# Mutating a minibinder against glycine cleavage system H protein

The binder covered a patch of loops, strand residues and a short stretch of helix on the glycine cleavage system H protein from Crossiella, where acidic side chains lay among aromatic and aliphatic ones. All structures and binding outcomes here were computed, not measured.

Target sequence: MAVKDLYQELADVPDKFDYTADHAWIEFGEDTVKLGLTAPASRCLGTVRYLSLPPRGARLEAGERCGLIASIRLCSDLFAPVSGEVVEVNTEVLDDPSLLLCSNDSDVSWLVKVRLTAWPEHVLTPEEYRECVGSAFPSHAKD

Starting binder, 68 residues: SERERKLRRRIRRLMRIARRVRAAGSADPAERERFLAEFRALAREFLAEAGDDASWRFRFRLLRQSIQ

Computed backbone of the complex, before any changes:
Amino acid sequence: MAVKDLYQELADVPDKFDYTADHAWIEFGEDTVKLGLTAPASRCLGTVRYLSLPPRGARLEAGERCGLIASIRLCSDLFAPVSGEVVEVNTEVLDDPSLLLCSNDSDVSWLVKVRLTAWPEHVLTPEEYRECVGSAFPSHAKD
Amino acid sequence: SERERKLRRRIRRLMRIARRVRAAGSADPAERERFLAEFRALAREFLAEAGDDASWRFRFRLLRQSIQ
């Protein structure tokens, strides 16, 4: 069975977000961005058991490890999709990772809010991310 | 909303032009300047539509910074 075709058919990539190849969605606010896990990545993980996020005040550098996500299927490092300062962490998701089942509801499933210092260079449009997921979605979400 | 969708389409066009400006770099100055002129023209239209919406202006400022 072609796993790529399955994820492409099941992928829900709302037009309202921008994306990264690391499977994060980005929602711009007034001076910060919300970051969350895309629906394709969340479905690939299955039931999430542990989530470790950078704390408020942490400095993120795009591409550097900033956390951990562990499910019944796999354990993966989280890599920062953008550079900036973490200004807020969603403690509700830390306390109840099942909220990641609502991955496209940015009011519920967001992970962190980051004050950006520069344009995120590796940002993808929804169309570009759909192509990425459809052609080569990895079997695990750590990269 | 329809206005939000229009602004998203416009900012994404600006994003693609910005990529071309960065890709041209110093290797093709005439091509770089052509894309910069296109960027400026679309930016004027985008900012007129966005008005003083803080989130759209924030996104645009970061994008403009990326090509300076």

The binder's first helix met the target's D15 to D18 and V123 to E128. Its third helix ran from the target's F28 to T32 across to L116 to W119, and both helices touched W119. Each step mutated the current lead, meaning the best design so far.

Step 1. The binder bearing A54→K/R59→D was predicted to fall far short of the current lead, and had no reliable pose. In helix 3, A54 had touched the target's E30, while R59 had paired with D18 and rested against F28 and W119. Aspartate probably repelled D18, though the lysine may also have contributed.

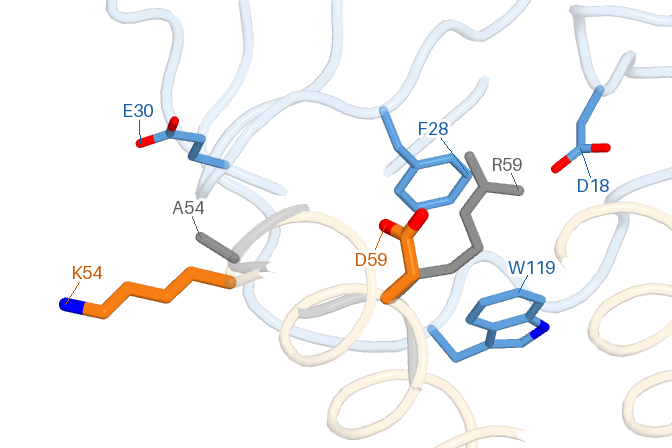
R59→D and A54→K laid onto the earlier pose near target D18, F28, E30 and W119, with old side chains gray, new ones orange and target residues blue. These views use one predicted model apiece and draw its polar contacts as dashes; the text counts only contacts that most of the models share.

Step 2. R19→K/R59→D was predicted to weaken binding greatly, again leaving the pose uncertain. R19, in helix 1, had formed a salt bridge with the target's E128 and a hydrogen bond to the V123 backbone. Lysine kept the charge, so the repeated aspartate was the likelier culprit.

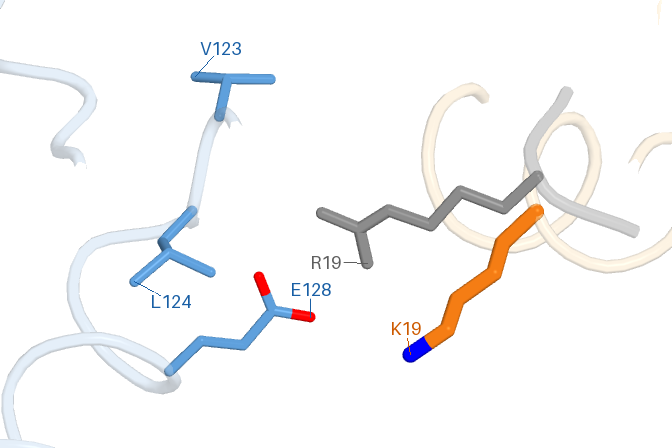
R19→K laid onto the earlier pose, beside target V123, L124 and E128.

Step 3. With R12→Q/F58→R, the modelled binder stuck far less well than the current lead and found no dependable placement. R12 had reached the target's acidic D15 and D18, and F58 had lain across F28 and E30 to T32. Changing both may have loosened both helices at once.

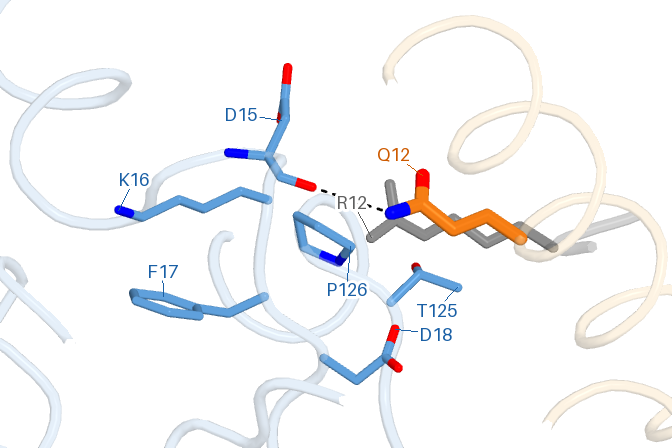
R12→Q with target D15 to D18, T125 and P126.

Step 4. After R12→K/R59→W, predicted binding was sharply reduced, with no trustworthy pose. Both arginines had paired with the target's D18. Lysine offers fewer hydrogen bonds, and tryptophan is bulky and uncharged, so either could have been responsible.

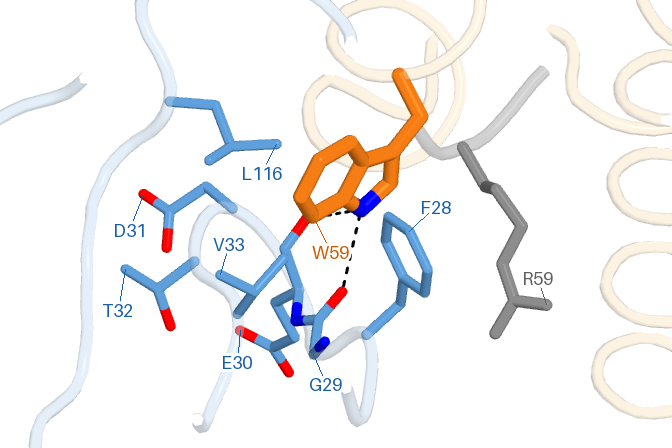
R59→W with target F28 to V33 and L116.

Step 5. Bearing F58→N/Q65→L, the binder was expected to bind less strongly. The small, polar N58 only grazed the target's E30 and D31, where phenylalanine had covered a broader surface. L65 lost a faint touch on T117, and the binder's L62 slipped off A118. Thinner packing along helix 3 was a plausible cause.

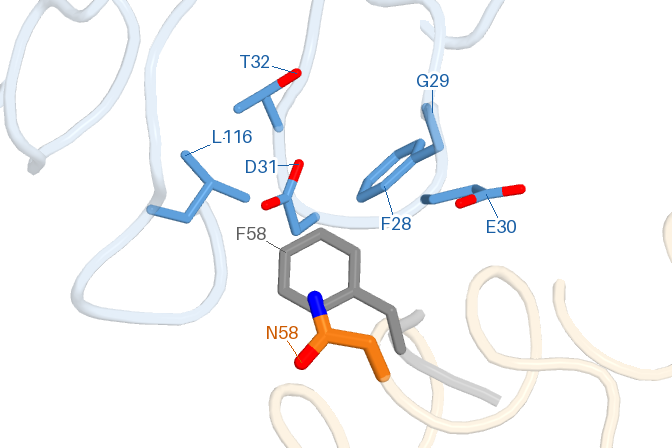
F58→N with target F28 to T32 and L116.

Step 6. The R59→I/L63→I variant badly underperformed the current lead in the prediction and had no credible pose. Both original residues had leaned on the target's W119. Isoleucine could not replace the salt bridge from R59 to D18, and its branching near the backbone may have suited the helix poorly.

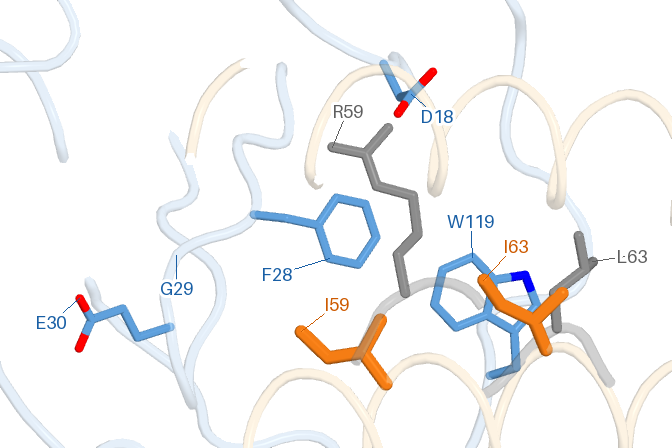
R59→I and L63→I with target D18, F28 to E30 and W119.

Step 7. R8→F/F58→H was predicted to leave binding about unchanged, and was not kept. F8 lay against the target's K16, as arginine had. H58 preserved the phenylalanine's contacts and added a hydrogen bond to the G29 backbone, suggesting that a polar ring could serve here too.

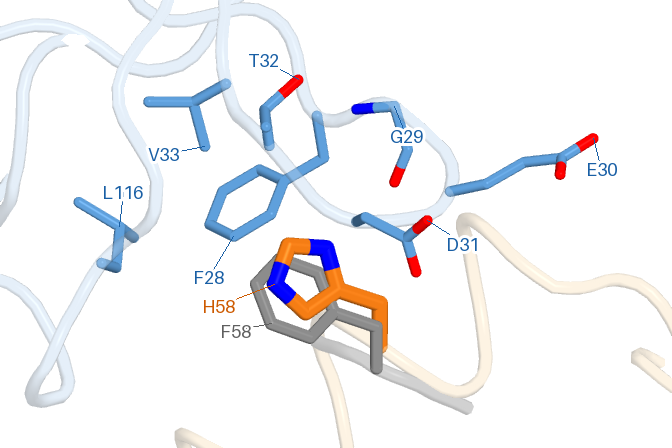
F58→H with target F28 to V33 and L116.

Step 8. The binder with R12→H/R44→E was predicted to stick better, and became the current lead. H12 gave up the arginine's salt bridges and backbone bonds, but hydrogen-bonded to the target's D18 and stayed against T125 and P126. The binder's R8 picked up the D15 backbone, and M15 reached T125. Position 44, in helix 2, made no lasting target contact either way. The compact ring may have let helix 1 settle, but neither mutation was tested alone.

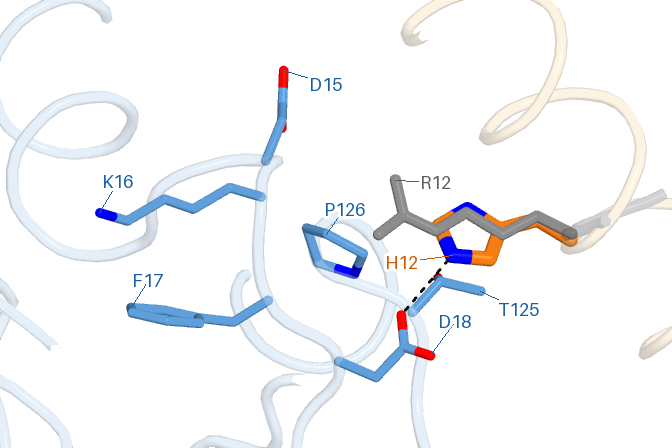
R12→H with target D15 to D18, T125 and P126.

Step 9. Following I11→F/A54→R, computed binding improved, and both mutations were carried forward. F11 reached the target's W119, which isoleucine had not, and R54 added a salt bridge to its packing against E30. The binder's S55 traded packing for hydrogen bonds to the F28 and G29 backbone. These gains apparently outweighed M15 leaving T125 and R59 losing its salt bridge to D18.

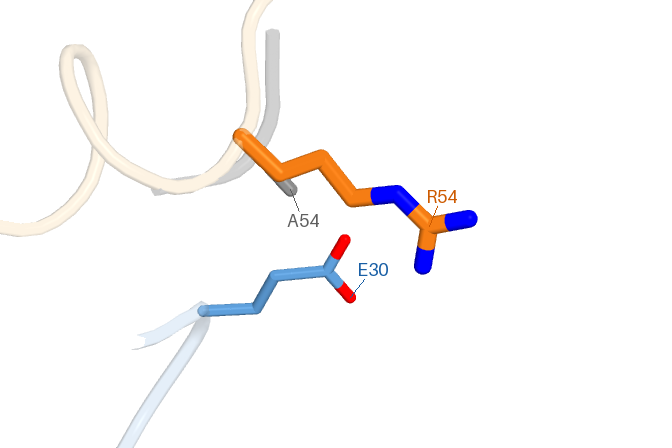
A54→R beside target E30.

Step 10. Bearing H12→W/M15→I/L63→M, the binder was predicted to bind far less strongly. W12 still touched the target's T125 and P126 but lost the hydrogen bond to D18. I15 kept W119 but lost V123, perhaps for want of methionine's reach. M63 still met W119, so the visible losses lay in helix 1.

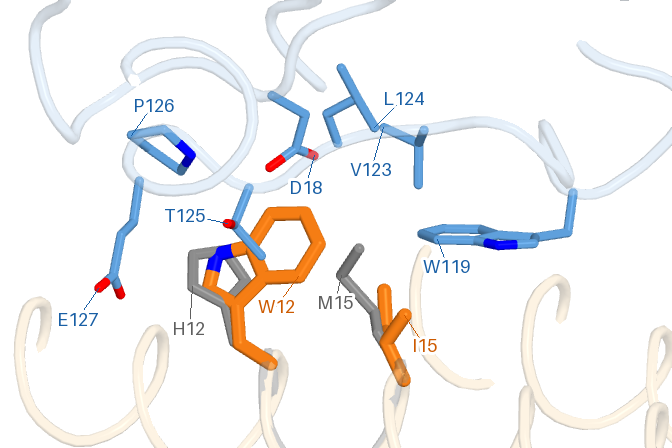
H12→W and M15→I with target D18, W119 and V123 to E127.

Step 11. The L63→H/S66→A variant was predicted to fare far worse than the current lead, and its placement was unresolved. Both positions had touched the target's W119. A polar histidine may have been a poor substitute for leucine against that ring, though the alanine's effect could not be separated.

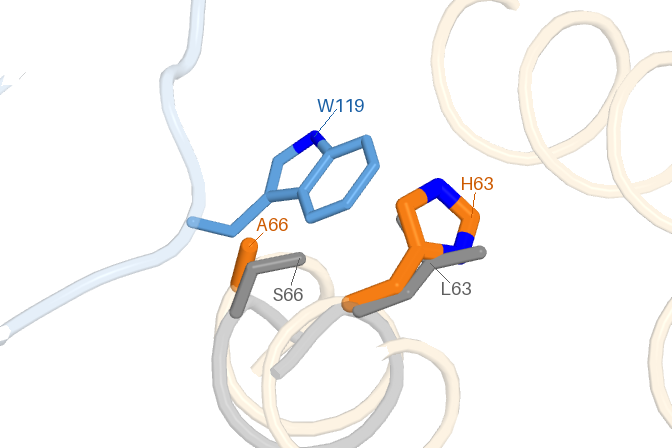
L63→H and S66→A beside target W119.

Step 12. M15→I/R19→Y/R54→G was predicted to weaken binding severely. I15 again missed the target's V123. Y19 hydrogen-bonded to the H122 and V123 backbone but could not pair with E128, and G54 gave up the salt bridge to E30. The binder's R8 and R59 gained salt bridges to D18, evidently too little compensation.

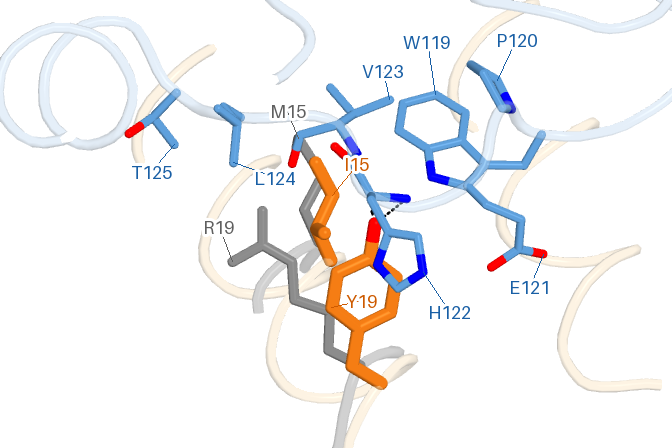
R19→Y and M15→I with target W119 to T125.

Step 13. With W56→F/F58→M, the modelled binder stuck about as well as the current lead, which stayed in place. Position 56 remained off the interface, and M58 kept only the target's D31. New salt bridges, from the binder's R54 to D31 and R8 to D18, may have offset this. Reduced packing at 58 was therefore not always costly.

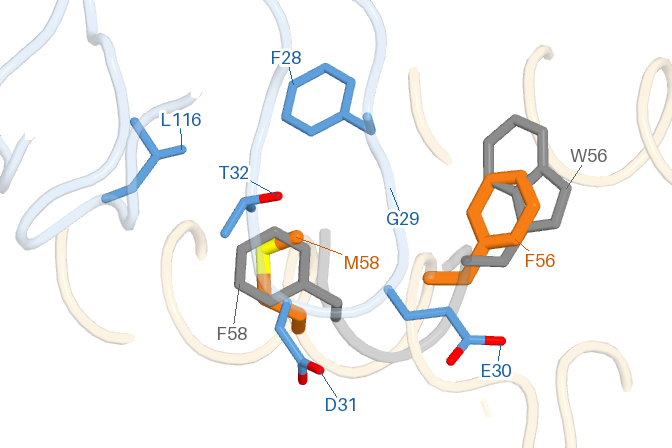
F58→M and W56→F with target F28 to T32 and L116.

Step 14. After M15→S/R19→H, expected binding dropped steeply, and no convincing pose emerged. Serine was probably too small and polar to cover the target's W119 and V123 as methionine had. Histidine, short and mostly neutral, was unlikely to hold E128.

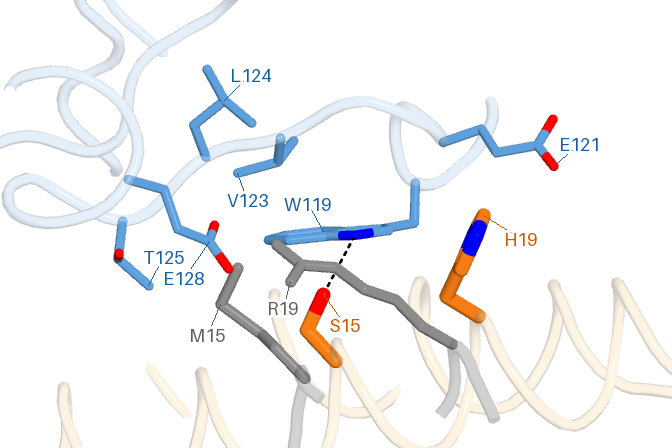
M15→S and R19→H with target W119, E121, V123 to T125 and E128.

Step 15. Bearing L63→F/Q65→I, the binder was predicted to bind much less strongly, with no settled pose. Phenylalanine may have crowded the target's W119 where leucine had fitted. Isoleucine also removed a polar group that had brushed T117.

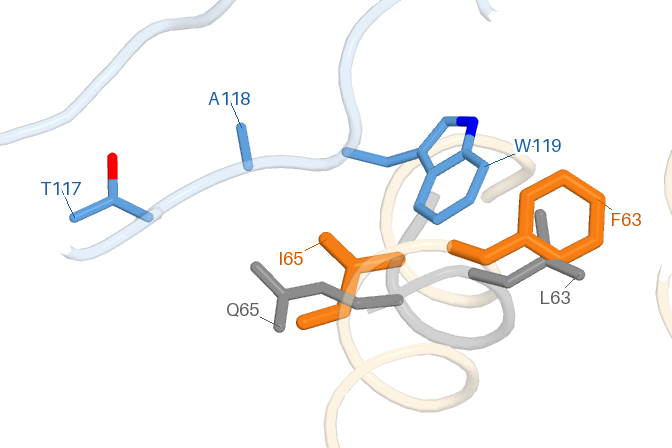
L63→F and Q65→I with target T117 to W119.

Step 16. The binder bearing F11→G/E31→G/W56→F was predicted to outperform the current lead, and replaced it. G11 lost contact with the target's W119, while binder positions 31 and 56 stayed clear of the target. M15 spread onto L124 and T125, but R8, H12 and S55 each lost hydrogen bonding. The contacts did not clearly explain the gain.

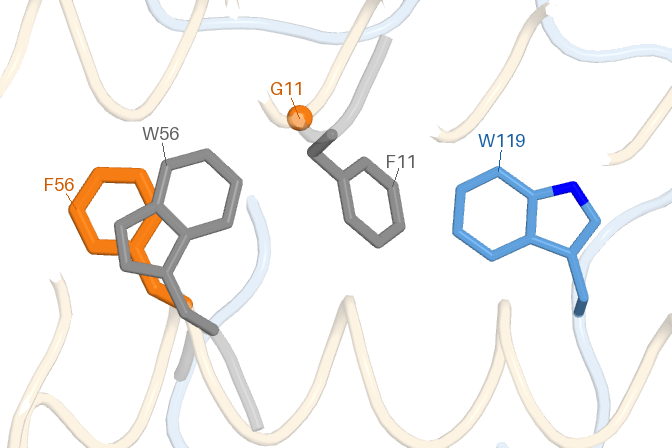
F11→G and W56→F with target W119.

That design was the best overall, predicted to bind far better than the start and with a confidently modelled interface. Its net mutations were I11→G/R12→H/E31→G/R44→E/A54→R/W56→F.

Final binder: SERERKLRRRGHRLMRIARRVRAAGSADPAGRERFLAEFRALAEEFLAEAGDDRSFRFRFRLLRQSIQ

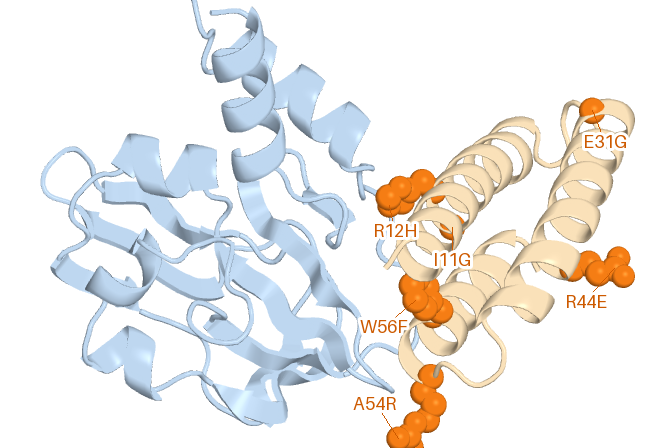
The final complex, with the target pale blue, the binder pale orange and side chains that differ from the start as orange spheres.

For this target, the predictions favored nonpolar cover around W119: a long, flexible M15 that also reached V123 to T125, and leucines at 62 and 63, with S66 alongside. They favored arginines at 19, 54 and 59, facing the target's E128, E30 and D18. Histidine suited binder position 12 against T125 and P126, and Q65 offered a hydrogen bond to the T117 backbone. Position 58 accepted phenylalanine, histidine or methionine, and position 11 needed no large side chain.

The predictions argued against an acid at 59, a small polar residue at 58 and a shorter side chain at 15. Every variant that replaced M15, R19, R59 or L63 fared far worse, although each carried other mutations too, so the case for any single position remained an inference.